The target is a Knr4/Smi1-like domain-containing protein from a Bacteroidota bacterium.

Target sequence: MPEVDTPTLPPEYYRWLETARRFPMLNVWREGVLCSVKLSYLLEPQRGERDLFAHLERVRRFFPEGYLPLAYDVFGNLLLWDMREGAVYLHWQGTPPSRRIKVAPSLEDLCEKLYYRPIH

Starting nanobody, numbered sequentially along the chain: DVQLVESGGGVVQPGGSLRLSCVASGYTFSDYVHGWYRQAPGKEREKVAHILLGGMTLYADSAKGRFTISRDESKNTVYLQMNSLRPEDTAAYYCRAYDPDEDRIYWGQGTLVTVSS

In silico complex, binder last:
Amino acid sequence: MPEVDTPTLPPEYYRWLETARRFPMLNVWREGVLCSVKLSYLLEPQRGERDLFAHLERVRRFFPEGYLPLAYDVFGNLLLWDMREGAVYLHWQGTPPSRRIKVAPSLEDLCEKLYYRPIH
Amino acid sequence: DVQLVESGGGVVQPGGSLRLSCVASGYTFSDYVHGWYRQAPGKEREKVAHILLGGMTLYADSAKGRFTISRDESKNTVYLQMNSLRPEDTAAYYCRAYDPDEDRIYWGQGTLVTVSS
């Protein structure tokens, strides 16, 4: 069936989205340094002109088939979900797509890594 | 320093129930993700259940429908209610606390669960 009126994603995707709305901070190791990433822009599977479809088109140009963009920060670092194998990657802006860093083996494992640090 | 002390393990017949407790100290309880893992002899330690920041629970397929993770923040305690126990559930059960801000994992010493006649 080539036609879909509303995108349907697995239940773990919606759990991720609910979690990330409340806990948008993720720490990732980069060359021996623990770096904080704030997932400021969550990409939703709504049928909007710009949100999901624009990022899917860009992802398809540069990343393997089956990757779904999840979120990005203000610096353009991009969180990606490999829907076929389940792993989640972070791509640092300005690096080759092949140099992406695995941050979790699944969306469920990613959710345990999310936190919130209030401003004091 | 972070401490996790499990209790509630024991010997139970198939079909029985046990409630495991994990009392935590040395950190702000609500800032950590908590979980239960288990390890049977000769097998790798495996995830059983997690309770995330904000209270969402996640279960391994082997635990769904039979086990319930919960927490009581006023007592700094995480629980695992295990019902309809099977011999395959025999394992050492470990409490795990994870600090996502510092990316650090802490383990308890474990409590043994044996399901047999």
């Amino acid at each position: 069936m080539p036609e879909v009126d509303t995108p349907t994603l697995p239940p773990e995707y919606y759990r991720w989205l609910e979690t990330a709305r409340r806990f948008p901070m993720l720490n990732v190791w980069r060359e021996g340094v623990l770096c904080s990433v704030k997932l400021s822009y969550l990409l939703e599977p709504q049928r909007g002109e710009r949100d999901l479809f624009a990022h899917l088109e860009r992802v398809r140009r540069f990343f393997p088939e089956g990757y779904l963009p999840l979120a990005y920060d203000v610096f353009g670092n991009l969180l990606l979900w490999d829907m076929r194998e389940g792993a989640v990657y972070l791509h640092w802006q300005g690096t080759p797509p092949s140099r992406r860093i695995k941050v979790a083996p699944s969306l469920e494992d990613l959710c345990e890594k999310l936190y919130y640090r209030p401003i004091h | 320093d972070v401490q996790l002390v499990e209790s509630g393990g024991g010997v139970v017949q198939p079909g029985g129930s046990l409630r495991l407790s994990c009392v935590a100290s040395g950190y702000t309880f609500s800032d950590y993700v908590h979980g239960w893992y288990r390890q049977a002899p000769g097998k790798e330690r495996e995830k059983v259940a997690h309770i995330l920041l904000g209270g969402m629970t996640l279960y391994a397929d082997s635990a769904k429908g039979r086990f319930t993770i919960s927490r009581d923040e006023s007592k700094n305690t995480v629980y695992l209610q295990m019902n309809s126990l099977r011999p395959e559930d025999t394992a050492a059960y470990y409490c795990r606390a994870y600090d996502p801000d510092e990316d650090r994992i802490y383990w308890g010493q474990g409590t043994l669960v044996t399901v047999s006649s």

All structures and binding effects described here are computed predictions, and none is an experimental finding.

## Step 1: Y98S

After Y98S in CDR3, is the binder predicted to attach to the target better than before?

Result: No, it is predicted to attach less well. The Y98 ring rests against target E112 and K113, whereas the serine variant cannot be placed reliably. Serine is probably too short to cover that surface. The starting design remains the template, the best design so far and the basis for the next substitution.

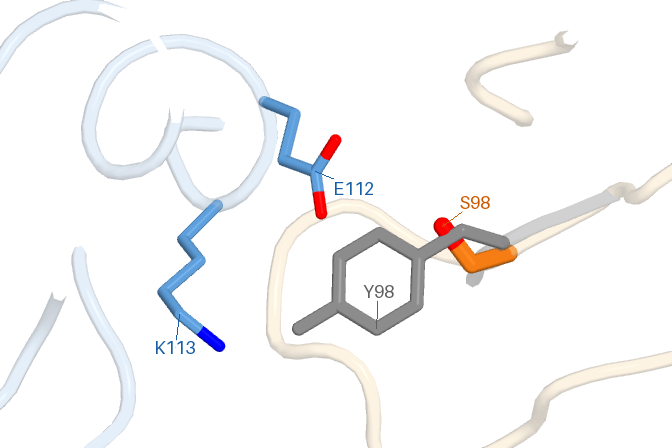
Y98S is laid onto the template's pose near target E112 and K113, with the old side chain gray, the new one orange and target residues blue. Only one of the repeated predictions is pictured each time, with dashes for its possible hydrogen bonds; the text counts only contacts that most of the models share.

## Step 2: V33L

Would the V33L variant, altered in CDR1, be expected to bind less well than the template?

Result: Yes, weaker binding is expected. Binder V33 packs against target E112, in a helix, and with leucine the binding mode becomes uncertain. Both side chains are hydrophobic, so the trouble may be a lack of room for the larger one. The template keeps valine.

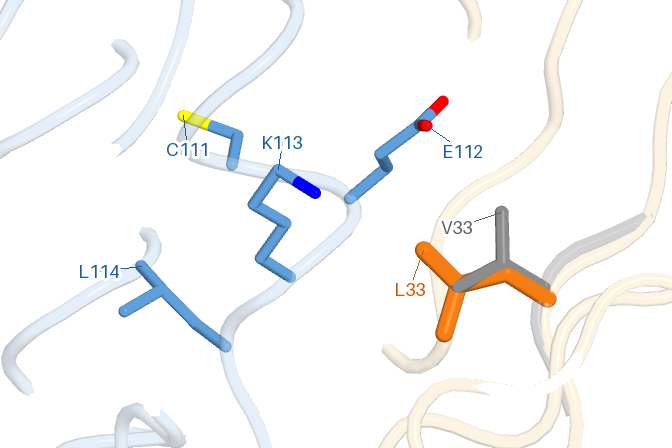
V33L is overlaid on the template's pose beside target C111, E112, K113 and L114.

## Step 3: D103E

Is D103E, in CDR3, expected to increase the binder's affinity for the target?

Result: No; a decrease is expected. Binder D103 forms a hydrogen bond with target W29, and the glutamate variant yields no dependable complex. The charge is unchanged, which suggests that the extra methylene misplaces the carboxylate. Aspartate stays.

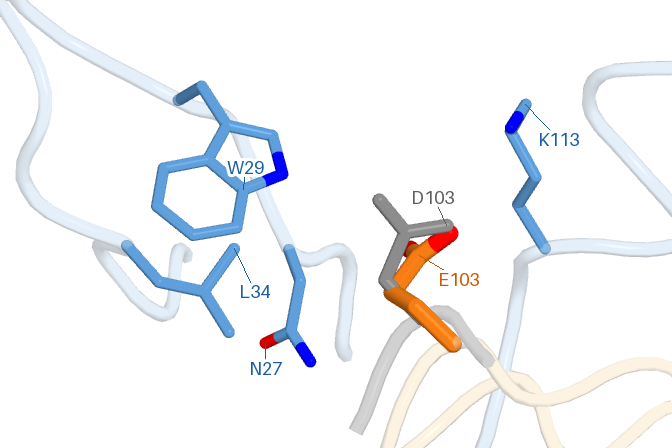
D103E is shown with target N27, W29, L34 and K113.

## Step 4: P100I

Tighter or looser predicted binding after P100I in CDR3?

Result: Looser, in the prediction. Binder P100 lies against target K113 and Y115, but where isoleucine would sit is unresolved. Proline offers a compact ring and restricts the backbone, and either property may matter here. The substitution is dropped.

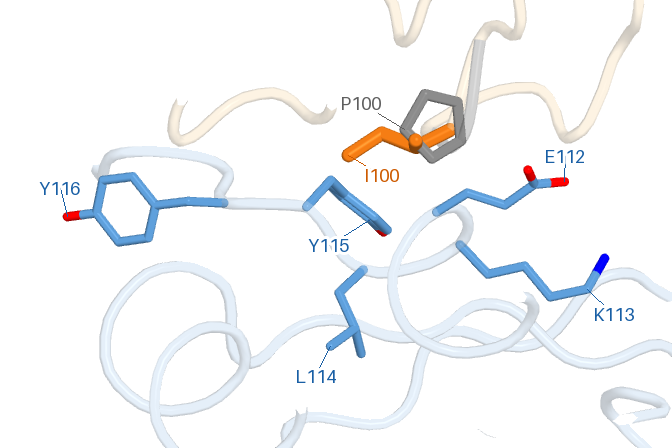
P100I is laid onto the template's pose alongside target E112 through Y116.

## Step 5: E102W

Any predicted binding penalty from E102W in CDR3?

Result: None is predicted, and no bonus either. Binder E102 only grazes target L34, and tryptophan does the same. This position seems too peripheral for a large aromatic ring to gain much, or for the lost charge to cost much. The template retains glutamate.

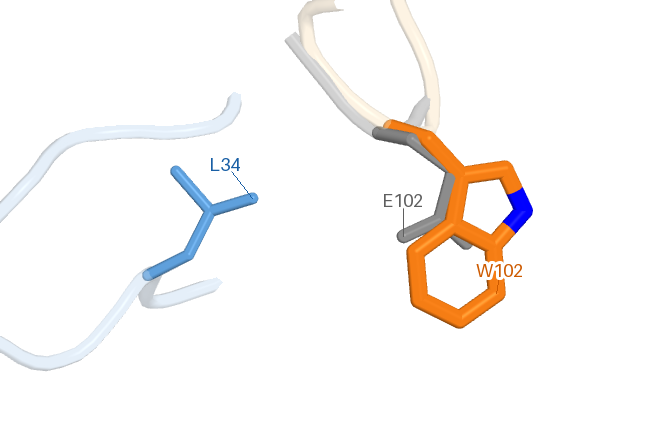
E102W appears next to target L34.

## Step 6: D101R

Does the modelled binder attach better after D101R in CDR3?

Result: Yes, it is modelled to attach better. Binder D101 makes a backbone hydrogen bond to target N27, packs against Y115 and forms a salt bridge with R117. Arginine preserves the N27 and Y115 contacts, gives up the salt bridge and hydrogen-bonds to the backbone of target Y116. Nearby, binder D103 gains a salt bridge with target K113. The new interactions apparently outweigh the lost one, and D101R enters the template.

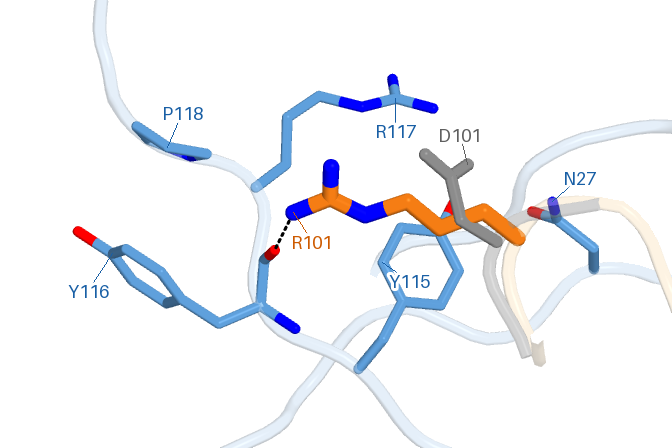
D101R is shown among target N27, Y115, Y116, R117 and P118.

## Step 7: V33I

Would the V33I variant be predicted to bind less well than the template?

Result: Yes, the prediction is for much weaker binding. Valine sits against target E112, while the isoleucine variant has no convincing placement. Isoleucine preserves valine's branching near the backbone but, like leucine, adds a carbon, again suggesting limited space. Valine is kept.

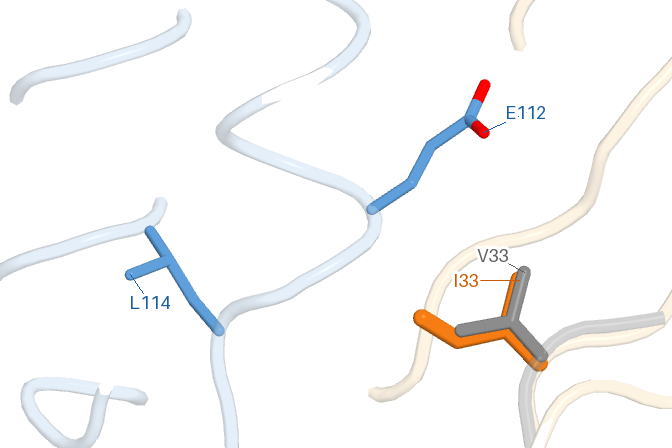
V33I is drawn with target E112 and L114.

## Step 8: R96N

Is R96N, in CDR3, expected to raise affinity?

Result: No; a large decrease is expected. Binder R96 forms a salt bridge with target E112, and no trustworthy arrangement emerges with asparagine. A short, neutral amide likely lacks both the reach and the charge to partner this glutamate. Arginine remains.

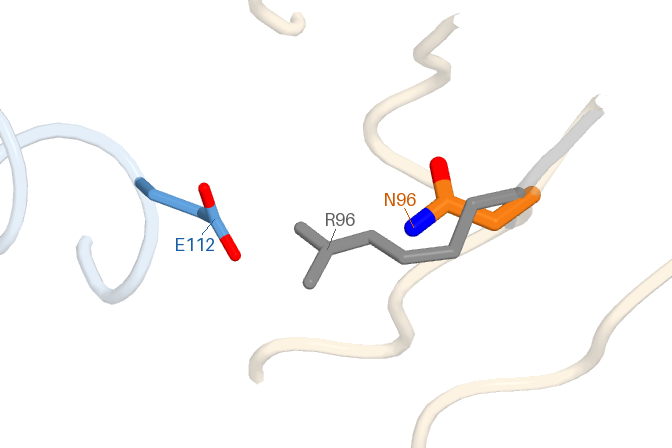
R96N is superimposed on the template's pose near target E112.

## Step 9: L53I

Is computed binding tighter or looser after L53I in CDR2?

Result: It is computed to be looser. Binder L53 nestles against the aromatic target residues F23 and Y115; the variant's contacts are uncertain. Leucine and isoleucine are isomers, so the loss probably reflects shape, with the relocated branch fitting these rings less well. The template is unchanged.

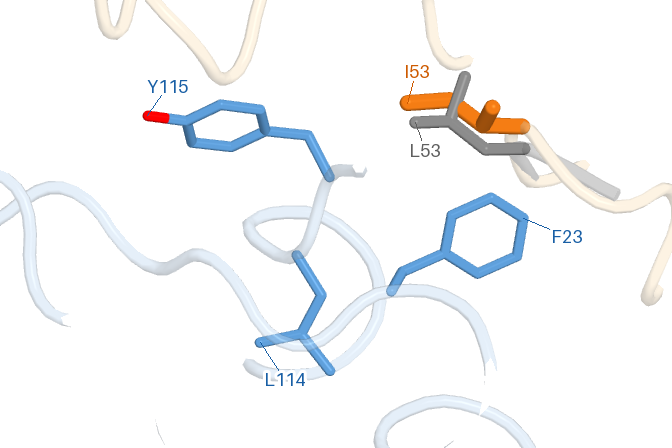
L53I appears with target F23, L114 and Y115.

## Step 10: D103G

Any modelled binding penalty from D103G?

Result: Yes, a large penalty is predicted. In this template, binder D103 has both a hydrogen bond to target W29 and a salt bridge with target K113. Glycine has no side chain to supply either, and the variant's position on the target is unclear. Added flexibility in CDR3 may also hurt. D103 is retained.

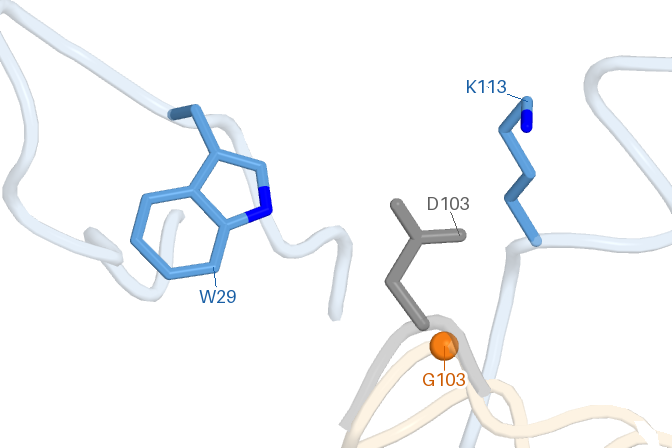
D103G is shown beside target W29 and K113.

## Step 11: L58F

With L58F in CDR2, is the binder predicted to attach better than before?

Result: Yes, better attachment is predicted. Binder L58 packs against target E108. Phenylalanine holds that contact and also reaches target R15 and C111, both in helices. Its broad, flat ring plausibly covers surface that leucine leaves open, since even charged residues have hydrocarbon stems to pack against. L58F joins D101R in the template.

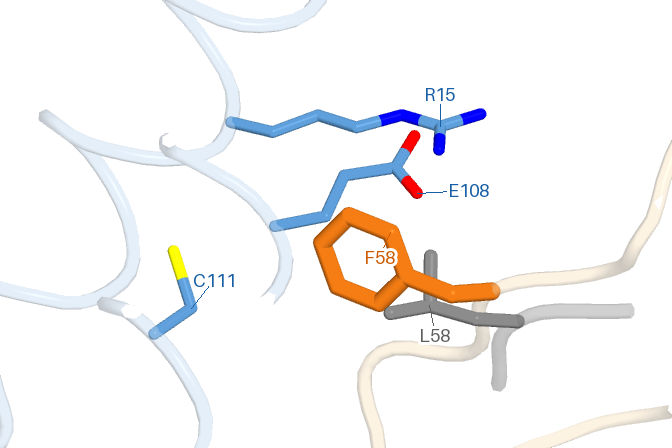
L58F is drawn with target R15, E108 and C111.

## Step 12: P100Q

Would the P100Q variant be expected to bind less well than the template?

Result: Yes, it is expected to bind far less well. Proline's packing against target K113 and Y115 gives way to a poorly defined complex. Polar glutamine and hydrophobic isoleucine both fall short, which points to proline's shape or backbone restraint as the useful feature. Proline stays.

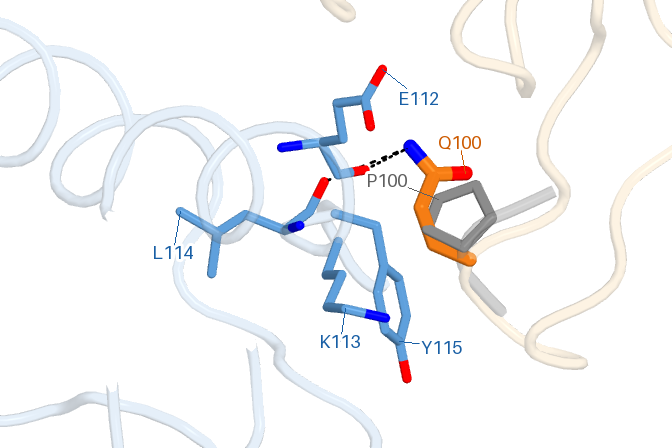
P100Q is shown alongside target E112, K113, L114 and Y115.

## Step 13: D103Y

Is an increase in affinity expected from D103Y?

Result: No; a steep decrease is expected. Aspartate engages target W29 and K113, while the tyrosine variant cannot be positioned with confidence. Tyrosine can form hydrogen bonds, but it is bulky and uncharged. Taken with glutamate and glycine, it suggests that this site prefers a short acidic side chain, which the template keeps.

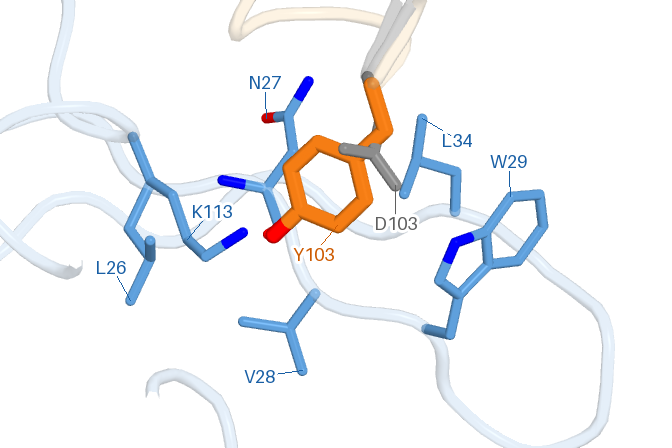
D103Y appears among target L26, N27, V28, W29, L34 and K113.

## Step 14: H50R

Tighter or looser modelled binding after H50R in CDR2?

Result: Much tighter, as modelled. Binder H50 hydrogen-bonds to target E112, whereas arginine forms salt bridges with target E108, D109 and E112. Histidine is mostly uncharged at neutral pH. Arginine's longer reach and positive guanidinium group appear far better suited to this acidic stretch of helix. H50R is carried forward with D101R and L58F.

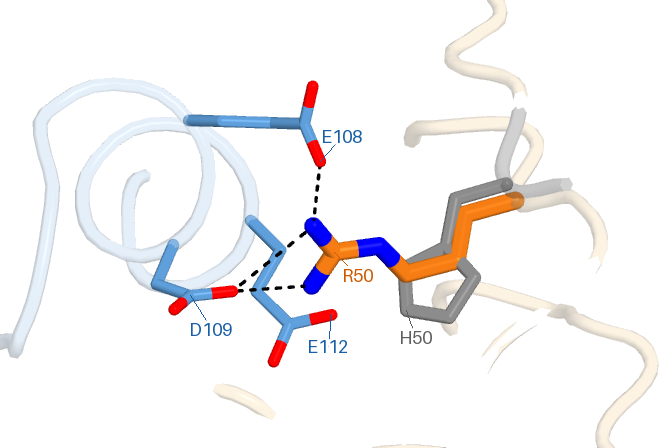
H50R is shown with target E108, D109 and E112.

## Step 15: G54R

Any expected binding penalty from G54R in CDR2?

Result: Yes, a penalty is expected. Binder G54 makes a backbone hydrogen bond to target R22. Arginine picks up packing against target F23, but loses that bond and brings its positive charge close to R22. Repulsion and the missing bond likely cost more than the packing returns. Glycine is kept.

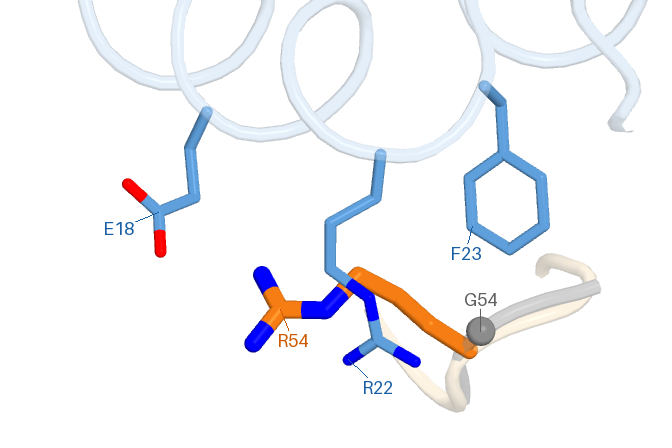
G54R is drawn near target E18, R22 and F23.

## Step 16: R101Y

After R101Y, is the binder computed to attach better than the template does?

Result: No, computed attachment is about as before. In the current template, R101 makes the backbone hydrogen bond to target N27 and leans on Y115, though its earlier bond to Y116 is no longer seen. Tyrosine maintains the N27 and Y115 contacts and adds packing against target R117. The contacts do not explain why this addition brings no gain. Arginine stays.

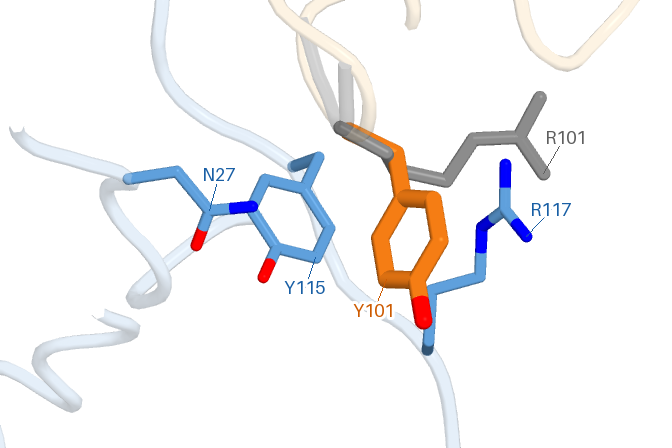
R101Y appears beside target N27, Y115 and R117.

## Step 17: V33I

Now that L58F and H50R are present, would a V33I variant be predicted to bind less well than the template?

Result: Yes, weaker binding is predicted, though the drop is smaller than in step 7. This time isoleucine packs against target E112, just as valine does, so the contacts alone do not account for the loss. Crowding remains plausible, perhaps cushioned by the improved interface around it. Valine is retained.

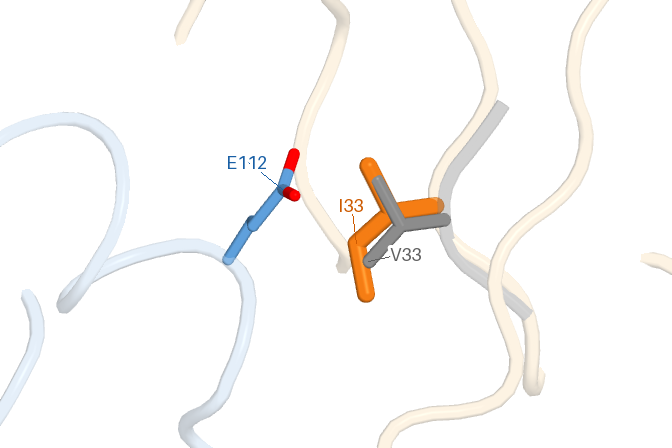
V33I is shown against target E112.

## Which design comes out best?

The best design carries H50R, L58F and D101R. It is predicted to bind far better than the starting nanobody, and its interface is modelled with confidence.

Final sequence: DVQLVESGGGVVQPGGSLRLSCVASGYTFSDYVHGWYRQAPGKEREKVARILLGGMTFYADSAKGRFTISRDESKNTVYLQMNSLRPEDTAAYYCRAYDPREDRIYWGQGTLVTVSS

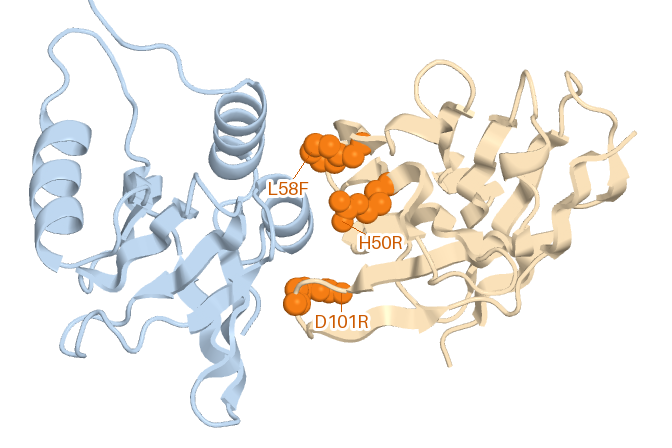
The whole final complex has the target in pale blue and the binder in pale orange, with the H50R, L58F and D101R side chains as orange spheres.

## What does this target want from a binder?

The predictions favor long, positive side chains facing the target's acidic helix. Binder R50 pairs with target E108, D109 and E112, binder R96 with E112, and the binder's framework residue K47 with D109.

Around these charges, they favor closely fitted packing: a small valine at binder position 33, leucine at 53, proline at 100, and aromatic rings at 58 and 98. Binder position 103 does best with aspartate, facing target W29 and K113. Position 101 is more permissive, with arginine preferred over aspartate and tyrosine doing about as well as arginine, while 102 accepts tryptophan without benefit.

The predictions argue against enlarging binder V33, shortening Y98 or R96, replacing P100 or D103, or putting a positive side chain at position 54 beside target R22. Even conservative substitutions such as L53I and D103E lower predicted binding, so length and branching deserve as much attention as charge.